Substitutions in a minibinder against the repressor NsrR

Target, the HTH-type transcriptional repressor NsrR: MQLTNFTDFGLRALIYLGSLPEGELTSITVVTETFDVSRNHMVKIINKLGQEGYVKTIRGKNGGICLGKPADQIIIGDVIRAIEPLQVVNCAPEFCHITPACRLKGALAKAKQAFLDELDKHTIQDMLTDNSELLILLKRI

Starting binder, 67 residues: GPNEEDFTEEEYDAIFDLILEEFMRQNGLDPDSDEGTDRLFNIDIWESFNAYLARKFAEYRAAKRAQ

This is the structural model for those sequences.
């Protein structure tokens, strides 16, 4: 199972922004250089994260982007619910004749919930704390 | 998201890129440069760009449904 590229890079962008020292701003160019993503794709990602309140912009010539809330308040499961399409199967009647009695739908719904329940235990800060190897890879130190 | 209900992912991405370029040029930003893109996020993106984006996508939805 694999998250969409949009969601994968969205989570990575939040981890990168969380790695910034308090009060430090960055730019789309810096974030794009950190990941193998086109400039316009990163614009779409940052725009969506901003709409959801996870990223904020500071206006003006010396402005930039940063986290919209503290990294320890960004629950990974919530980010995924906001930006990942989570439909596992199409059980609409026109696609699946056995939908009313389909145990597969129920089992997959439980699996989806277990996936989200695990991610609800983790914040962006949890990815960063005591993780100097990550900070080196993100070129923060 | 909500804007993807009427469009495939490919259609949405293409339309988004057109709208972004239009908005950037209207605001004196070079859409082909890192500086232009970085400056996009230094303006009032959440009022101006997102309002523009919503209006333009509504126009594209209306045009698609008229087919």
């Amino acid at each position: 199972m694999q998250l969409t590229n949009f969601t994968d890079f969205g989570l990575r962008a939040l981890i990168y922004l969380g790695s910034l020292p308090e009060g430090e701003l960055t730019s789309i160019t810096v974030v794009t250089e950190t990941f193998d993503v086109s400039r316009n794709h990163m614009v779409k990602i940052i725009n969506k994260l901003g709409q959801e309140g996870y990223v904020k912009t500071i206006r003006g010539k010396n402005g930039g982007i940063c986290l919209g809330k503290p990294a320890d308040q960004i629950i990974i499961g919530d980010v995924i619910r906001a930006i990942e399409p989570l439909q596992v199967v199409n059980c609409a009647p026109e696609f699946c004749h056995i939908t009313p009695a389909c145990r597969l739908k129920g089992a997959l719904a439980k699996a989806k919930q277990a996936f989200l329940d695990e991610l609800d235990k983790h914040t962006i800060q949890d990815m960063l704390t005591d993780n100097s190897e990550l900070l080196i890879l993100l070129k923060r130190i | 998201g909500p804007n993807e209900e009427d469009f495939t992912e490919e259609e949405y991405d293409a339309i988004f890129d057109l709208i972004l370029e239009e908005f950037m040029r209207q605001n004196g930003l070079d859409p082909d440069s890192d500086e232009g893109t970085d400056r996009l996020f230094n303006i009032d993106i959440w009022e101006s760009f997102n309002a523009y984006l919503a209006r333009k996508f509504a126009e594209y939805r209306a045009a698609k449904r008229a087919q």

The site on NsrR combines a hydrophobic patch (I28, V43, I46, I65) with a polar rim (T29, R39, N40, K44, N47, Q51) and a strand and loop running from T57 to G64. The binder meets it with helices 2, 3 and 4. All structures and outcomes here are predictions from a structural model, plausible but untested by experiment. Each candidate is made from, and compared with, the best design so far, called the parent sequence.

1. W46→Q/N50→L is predicted to be deleterious. In the parent's helix 4, W46 rests on target G50 and T57, and N50 hydrogen-bonds to target N47 and Q51. Leucine's side chain cannot make those bonds, but the candidate has no reliable placement on the target, and the two effects cannot be separated.

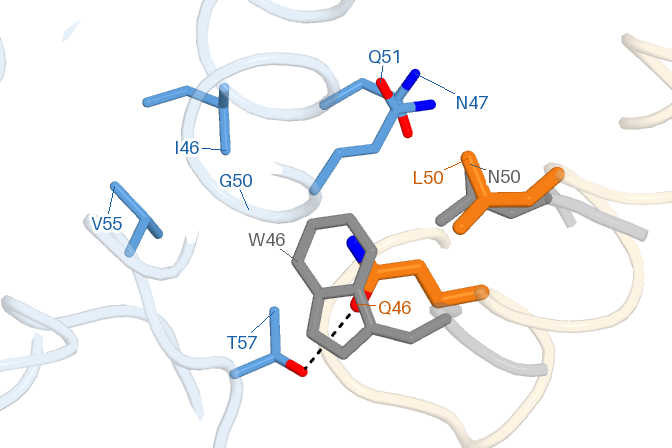
W46→Q/N50→L near target N47, G50, Q51 and T57, with old side chains gray, new ones orange and target residues blue. Each close-up shows one of several predicted models, with close polar atoms joined by dashes; the text follows the consensus of the predictions, so the two can differ.

2. W46→S is predicted to be neutral, and the parent sequence stays. Serine gives up the contacts with target G50 and T57, while binder D13 gains a salt bridge to target K44, and binder F16 and L40 reach target N47 and V43. The large indole appears dispensable, which casts suspicion on N50→L in candidate 1.

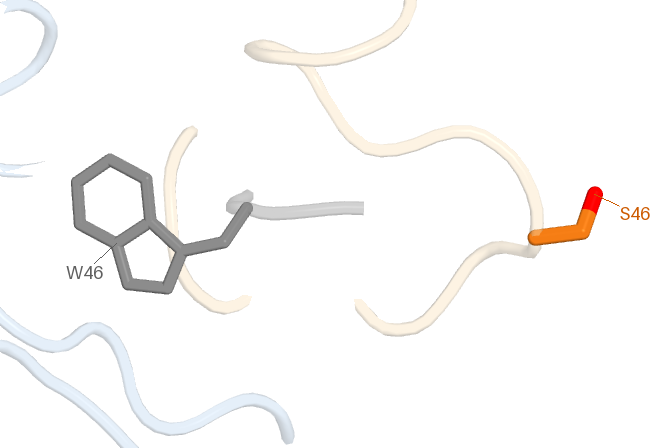
W46→S, with the old binder superimposed on the new pose.

3. F16→I/D17→H/D38→E is a large predicted loss. In the parent, F16 lies against target K44 and D17 pairs with its charge, while D38 hydrogen-bonds to target T29 and the backbone of I28 and T29. The candidate cannot be positioned with confidence. Losing a charge or lengthening a closely fitted carboxylate could each contribute.

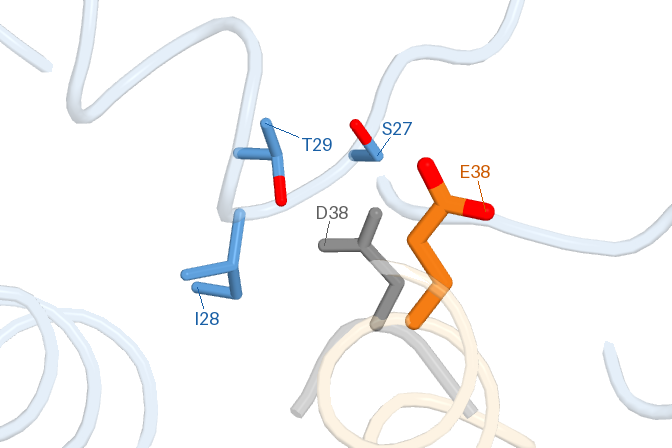
D38→E beside target S27, I28 and T29, with the candidate overlaid on the earlier pose.

4. F41→N comes out behind in the prediction. From helix 3, the phenylalanine covers target I28, V43, I46 and T57. Asparagine keeps only I28 of these, adding G64 and I65. A small polar amide probably suits this hydrophobic patch poorly.

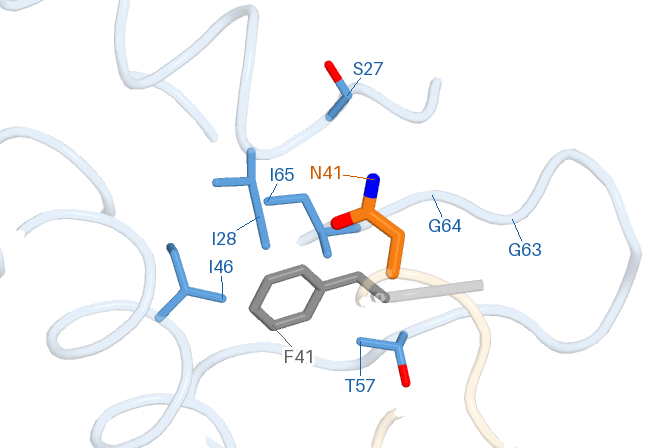
F41→N among target I28, I46, T57, G64 and I65.

5. D38→F/W46→Y is a poorer predicted binder, with no dependable bound arrangement. Phenylalanine cannot reproduce the aspartate's hydrogen bonds at target I28 and T29. Since binder position 46 tolerates serine, D38→F is the likelier cause, though it is not tested alone.

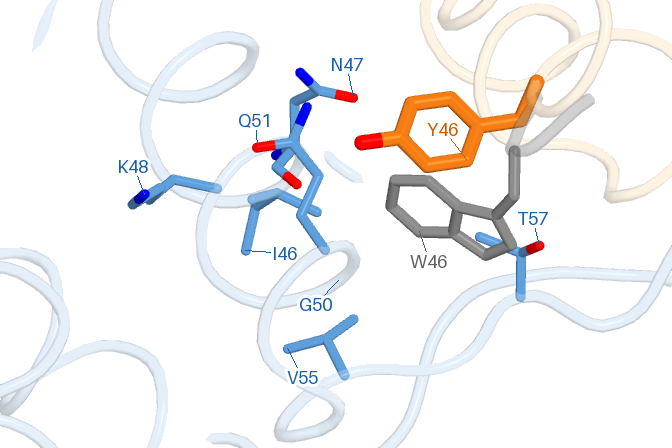
W46→Y near target N47, G50 and T57, with the candidate overlaid on the earlier pose.

6. F16→S/F49→Y is a predicted loss. Serine in helix 2 replaces the ring's packing against target K44 with a hydrogen bond, and tyrosine in helix 4 keeps the contact with target N47. Binder L20 and E21 gain contacts with target N40, while binder D13 leaves target K44. The new polar contacts may not repay the lost nonpolar surface.

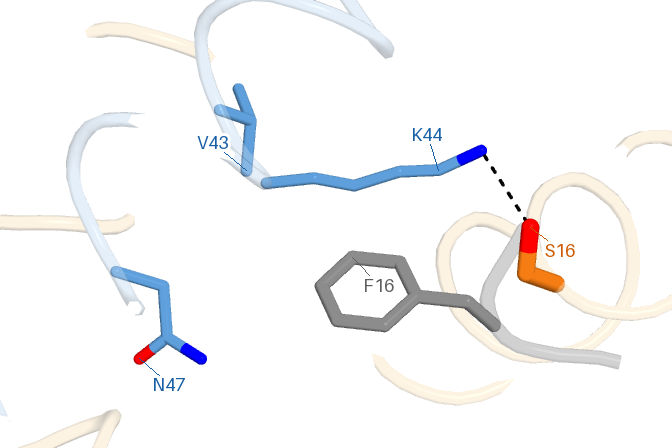
F16→S beside target V43, K44 and N47.

7. I43→P is predicted to be beneficial and enters the parent sequence. At the start of helix 4, isoleucine only grazes target R59, whereas proline lies along target T57, I58 and R59. Proline is well suited to a helix's first turn, and its compact ring plausibly fits the strand better. Binder L40 also gains target V43, although binder N50 loses its bond to target Q51.

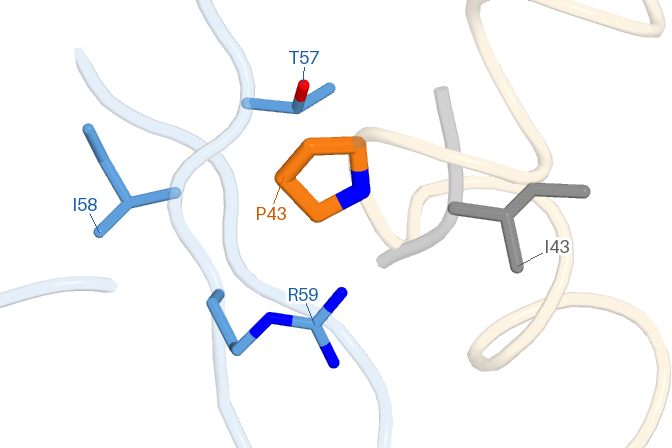
I43→P beside target T57, I58 and R59.

8. F41→I/N42→E falls behind in the prediction. Isoleucine touches target I28, G64 and I65 but loses V43, I46 and T57, much as asparagine does. In the adjoining binder loop, N42 brushes target R59, G60 and G63, and glutamate finds no lasting partner. Binder position 41 may need reach as well as hydrophobicity, but either substitution could be responsible.

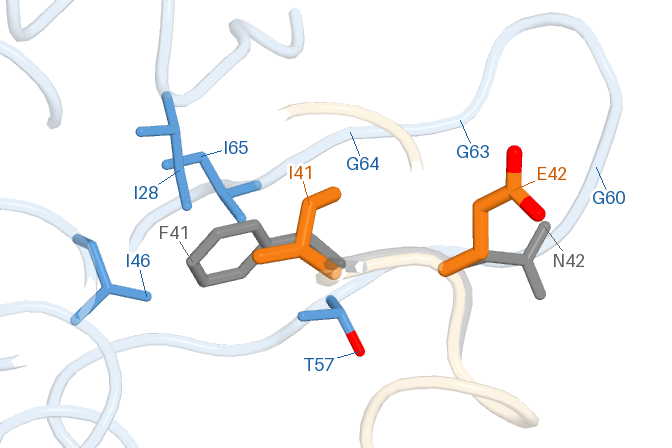
F41→I/N42→E near target I28, I46, T57, G60 and I65.

9. D34→N/W46→F is a predicted gain, and both substitutions are carried forward. In helix 3, D34 forms a salt bridge with target R39 but also sits near the negative charge of target E33. Asparagine keeps the packing on target T29 and hydrogen-bonds to R39, presumably without that repulsion. Binder F46 touches target N47 and T57 just as the tryptophan does. The contacts point toward D34→N, although the pair does not isolate it.

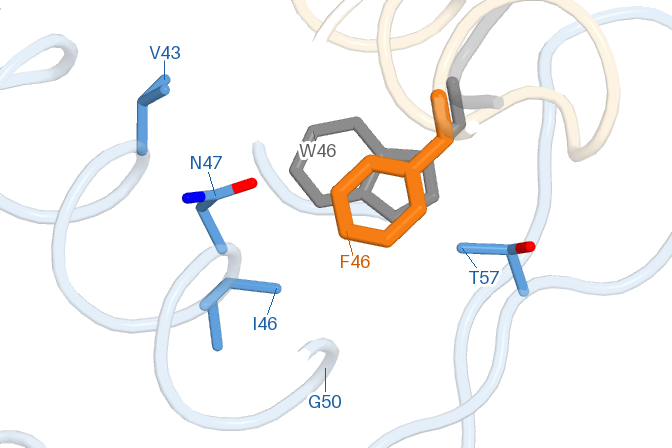
W46→F near target I46, N47, G50 and T57.

10. S33→T/F41→M/N50→Q comes out ahead in the prediction and becomes the parent sequence. Methionine retains target I28, T57 and I65 while releasing V43 and I46. Glutamine keeps the hydrogen bond to target N47 but not Q51, and binder loop residue 33 still only skims target R39. Elsewhere, binder D13 gains a salt bridge to target K44, and binder D17 and L20 reach target N40, so the benefit may lie in how helix 2 settles.

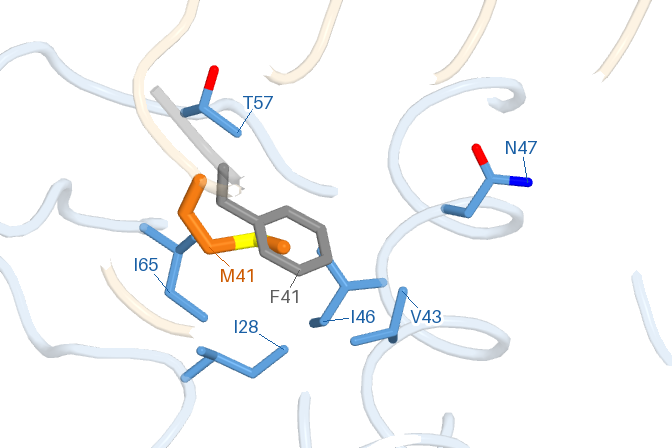
F41→M among target I28, V43, I46, T57 and I65.

11. D38→H is predicted to be strongly deleterious. The aspartate hydrogen-bonds to the side chain and backbone of target T29 and rests against target N62; with histidine, no convincing complex emerges. This single substitution suggests that a short carboxylate anchors helix 3, consistent with candidates 3 and 5.

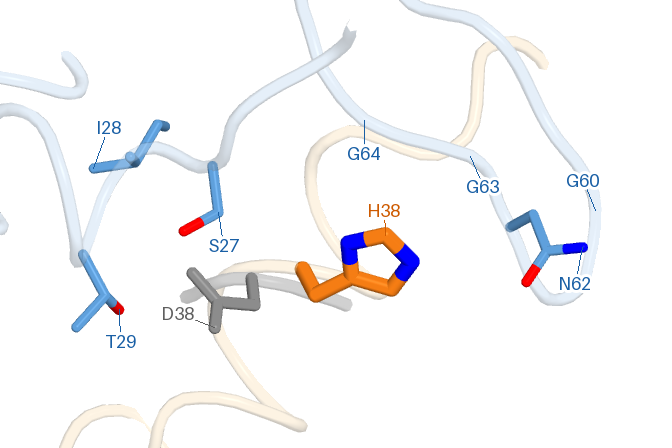
D38→H near target S27, I28, T29 and N62.

12. N42→F gives a poorer predicted binder. The loop asparagine hydrogen-bonds to the backbone of target G60, while phenylalanine makes no stable contact. Binder D38 and M41 also lose target N62 and T57, respectively. This glycine-rich target loop seems to offer backbone polar groups rather than a pocket for a ring.

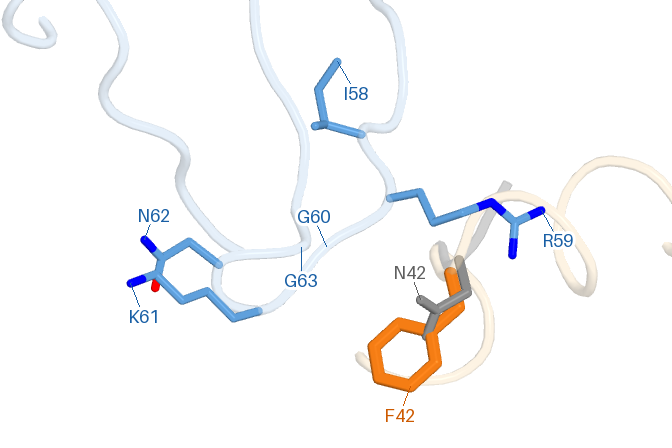
N42→F beside target R59, G60, K61 and N62.

13. L20→S/P31→D comes out far behind in the prediction. Leucine in helix 2 covers target N40 and V43, and serine holds neither. Binder loop residue 31 stays at the fringe of target R39. The salt bridge from binder D13 to target K44 also disappears. Loosening of helix 2 is a reasonable reading, though removing the proline could alter the loop too.

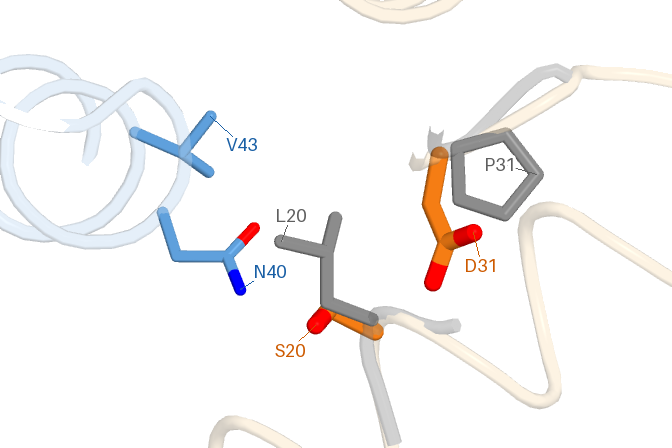
L20→S/P31→D, with target N40 and V43.

14. Q50→S/L53→Y is predicted to be deleterious. Little changes locally in helix 4: serine still hydrogen-bonds to target N47, and tyrosine, like leucine, hardly reaches it. These contacts do not explain the result. Farther away, binder D17 loses its salt bridge to target K44, and binder M41 shifts from target T57 to V43.

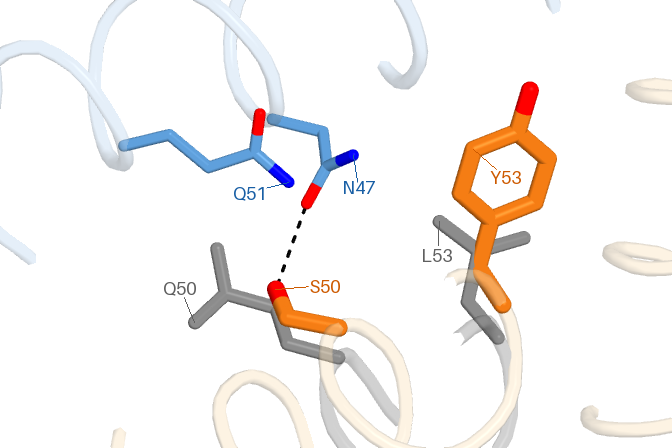
Q50→S/L53→Y near target N47 and Q51.

15. D17→T/L20→E/P43→N is a large predicted loss. Threonine gives up the salt bridge to target K44, and glutamate loses target N40 while placing a charge against the nonpolar V43. Asparagine preserves the proline's strand contacts and adds a hydrogen bond to target T57. The helix 2 substitutions look the more costly, but none is isolated.

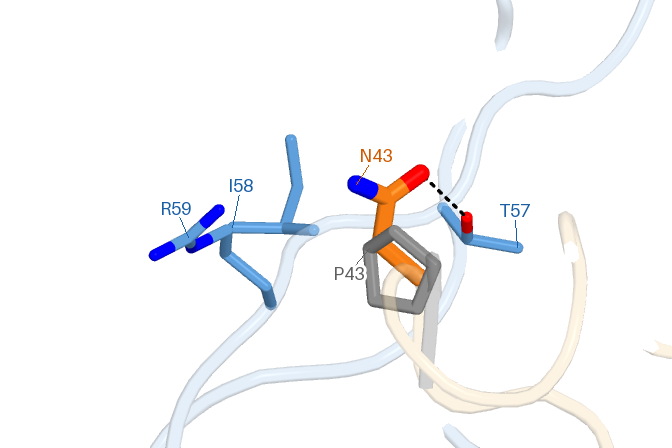
P43→N beside target T57, I58 and R59.

16. M41→F, a return to the starting residue, is a poorer predicted binder. The ring regains target V43 and I46, yet binder D13 loses its salt bridge to target K44, binder D32 its backbone bond to target R39, and binder D38 its contact with target N62. Flexible methionine may let the surrounding interface seat better, which supports a role for it in candidate 10.

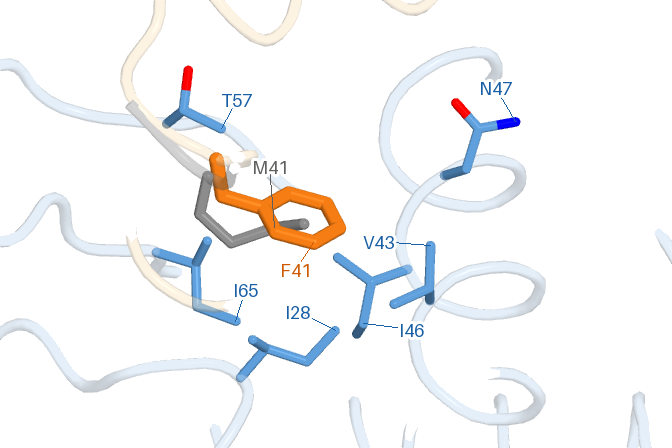
M41→F among target I28, V43, I46, T57 and I65.

The best design is candidate 10, which carries S33→T/D34→N/F41→M/I43→P/W46→F/N50→Q and comes out far ahead of the starting binder in the prediction, with a confidently modelled interface.

Final sequence: GPNEEDFTEEEYDAIFDLILEEFMRQNGLDPDTNEGTDRLMNPDIFESFQAYLARKFAEYRAAKRAQ

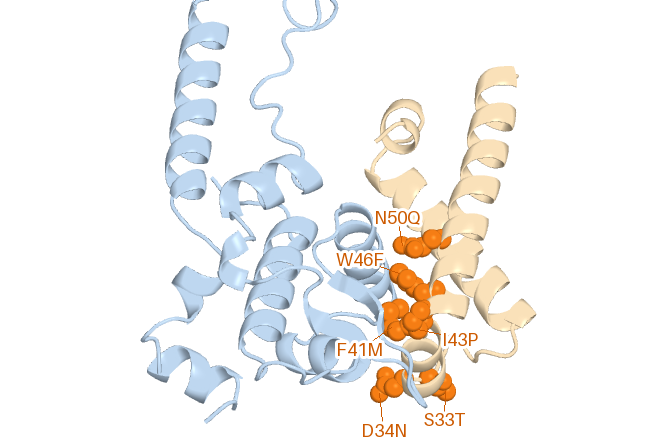
The final complex, with the target pale blue, the binder pale orange and side chains that differ from the start as orange spheres.

The predictions favor a binder with aspartate at position 38, bonded to target T29, and asparagine at 42, bonded to the backbone of target G60. At binder position 41 they prefer a long, flexible hydrophobe against target I28 and I65, with methionine ahead of phenylalanine, and at 43 a proline along the target's T57 to R59 strand. Evidence from combined substitutions, which is less certain, supports binder L20 over target V43, binder F16 and D17 at target K44, a neutral amide at 34 near target E33 and R39, and a hydrogen-bonding side chain at 50 for target N47. Binder position 46 does not need tryptophan. The predictions argue against replacing D38, putting a short polar residue at 41 or a ring at 42, and stripping helix 2 of its nonpolar contacts or its pairing with target K44.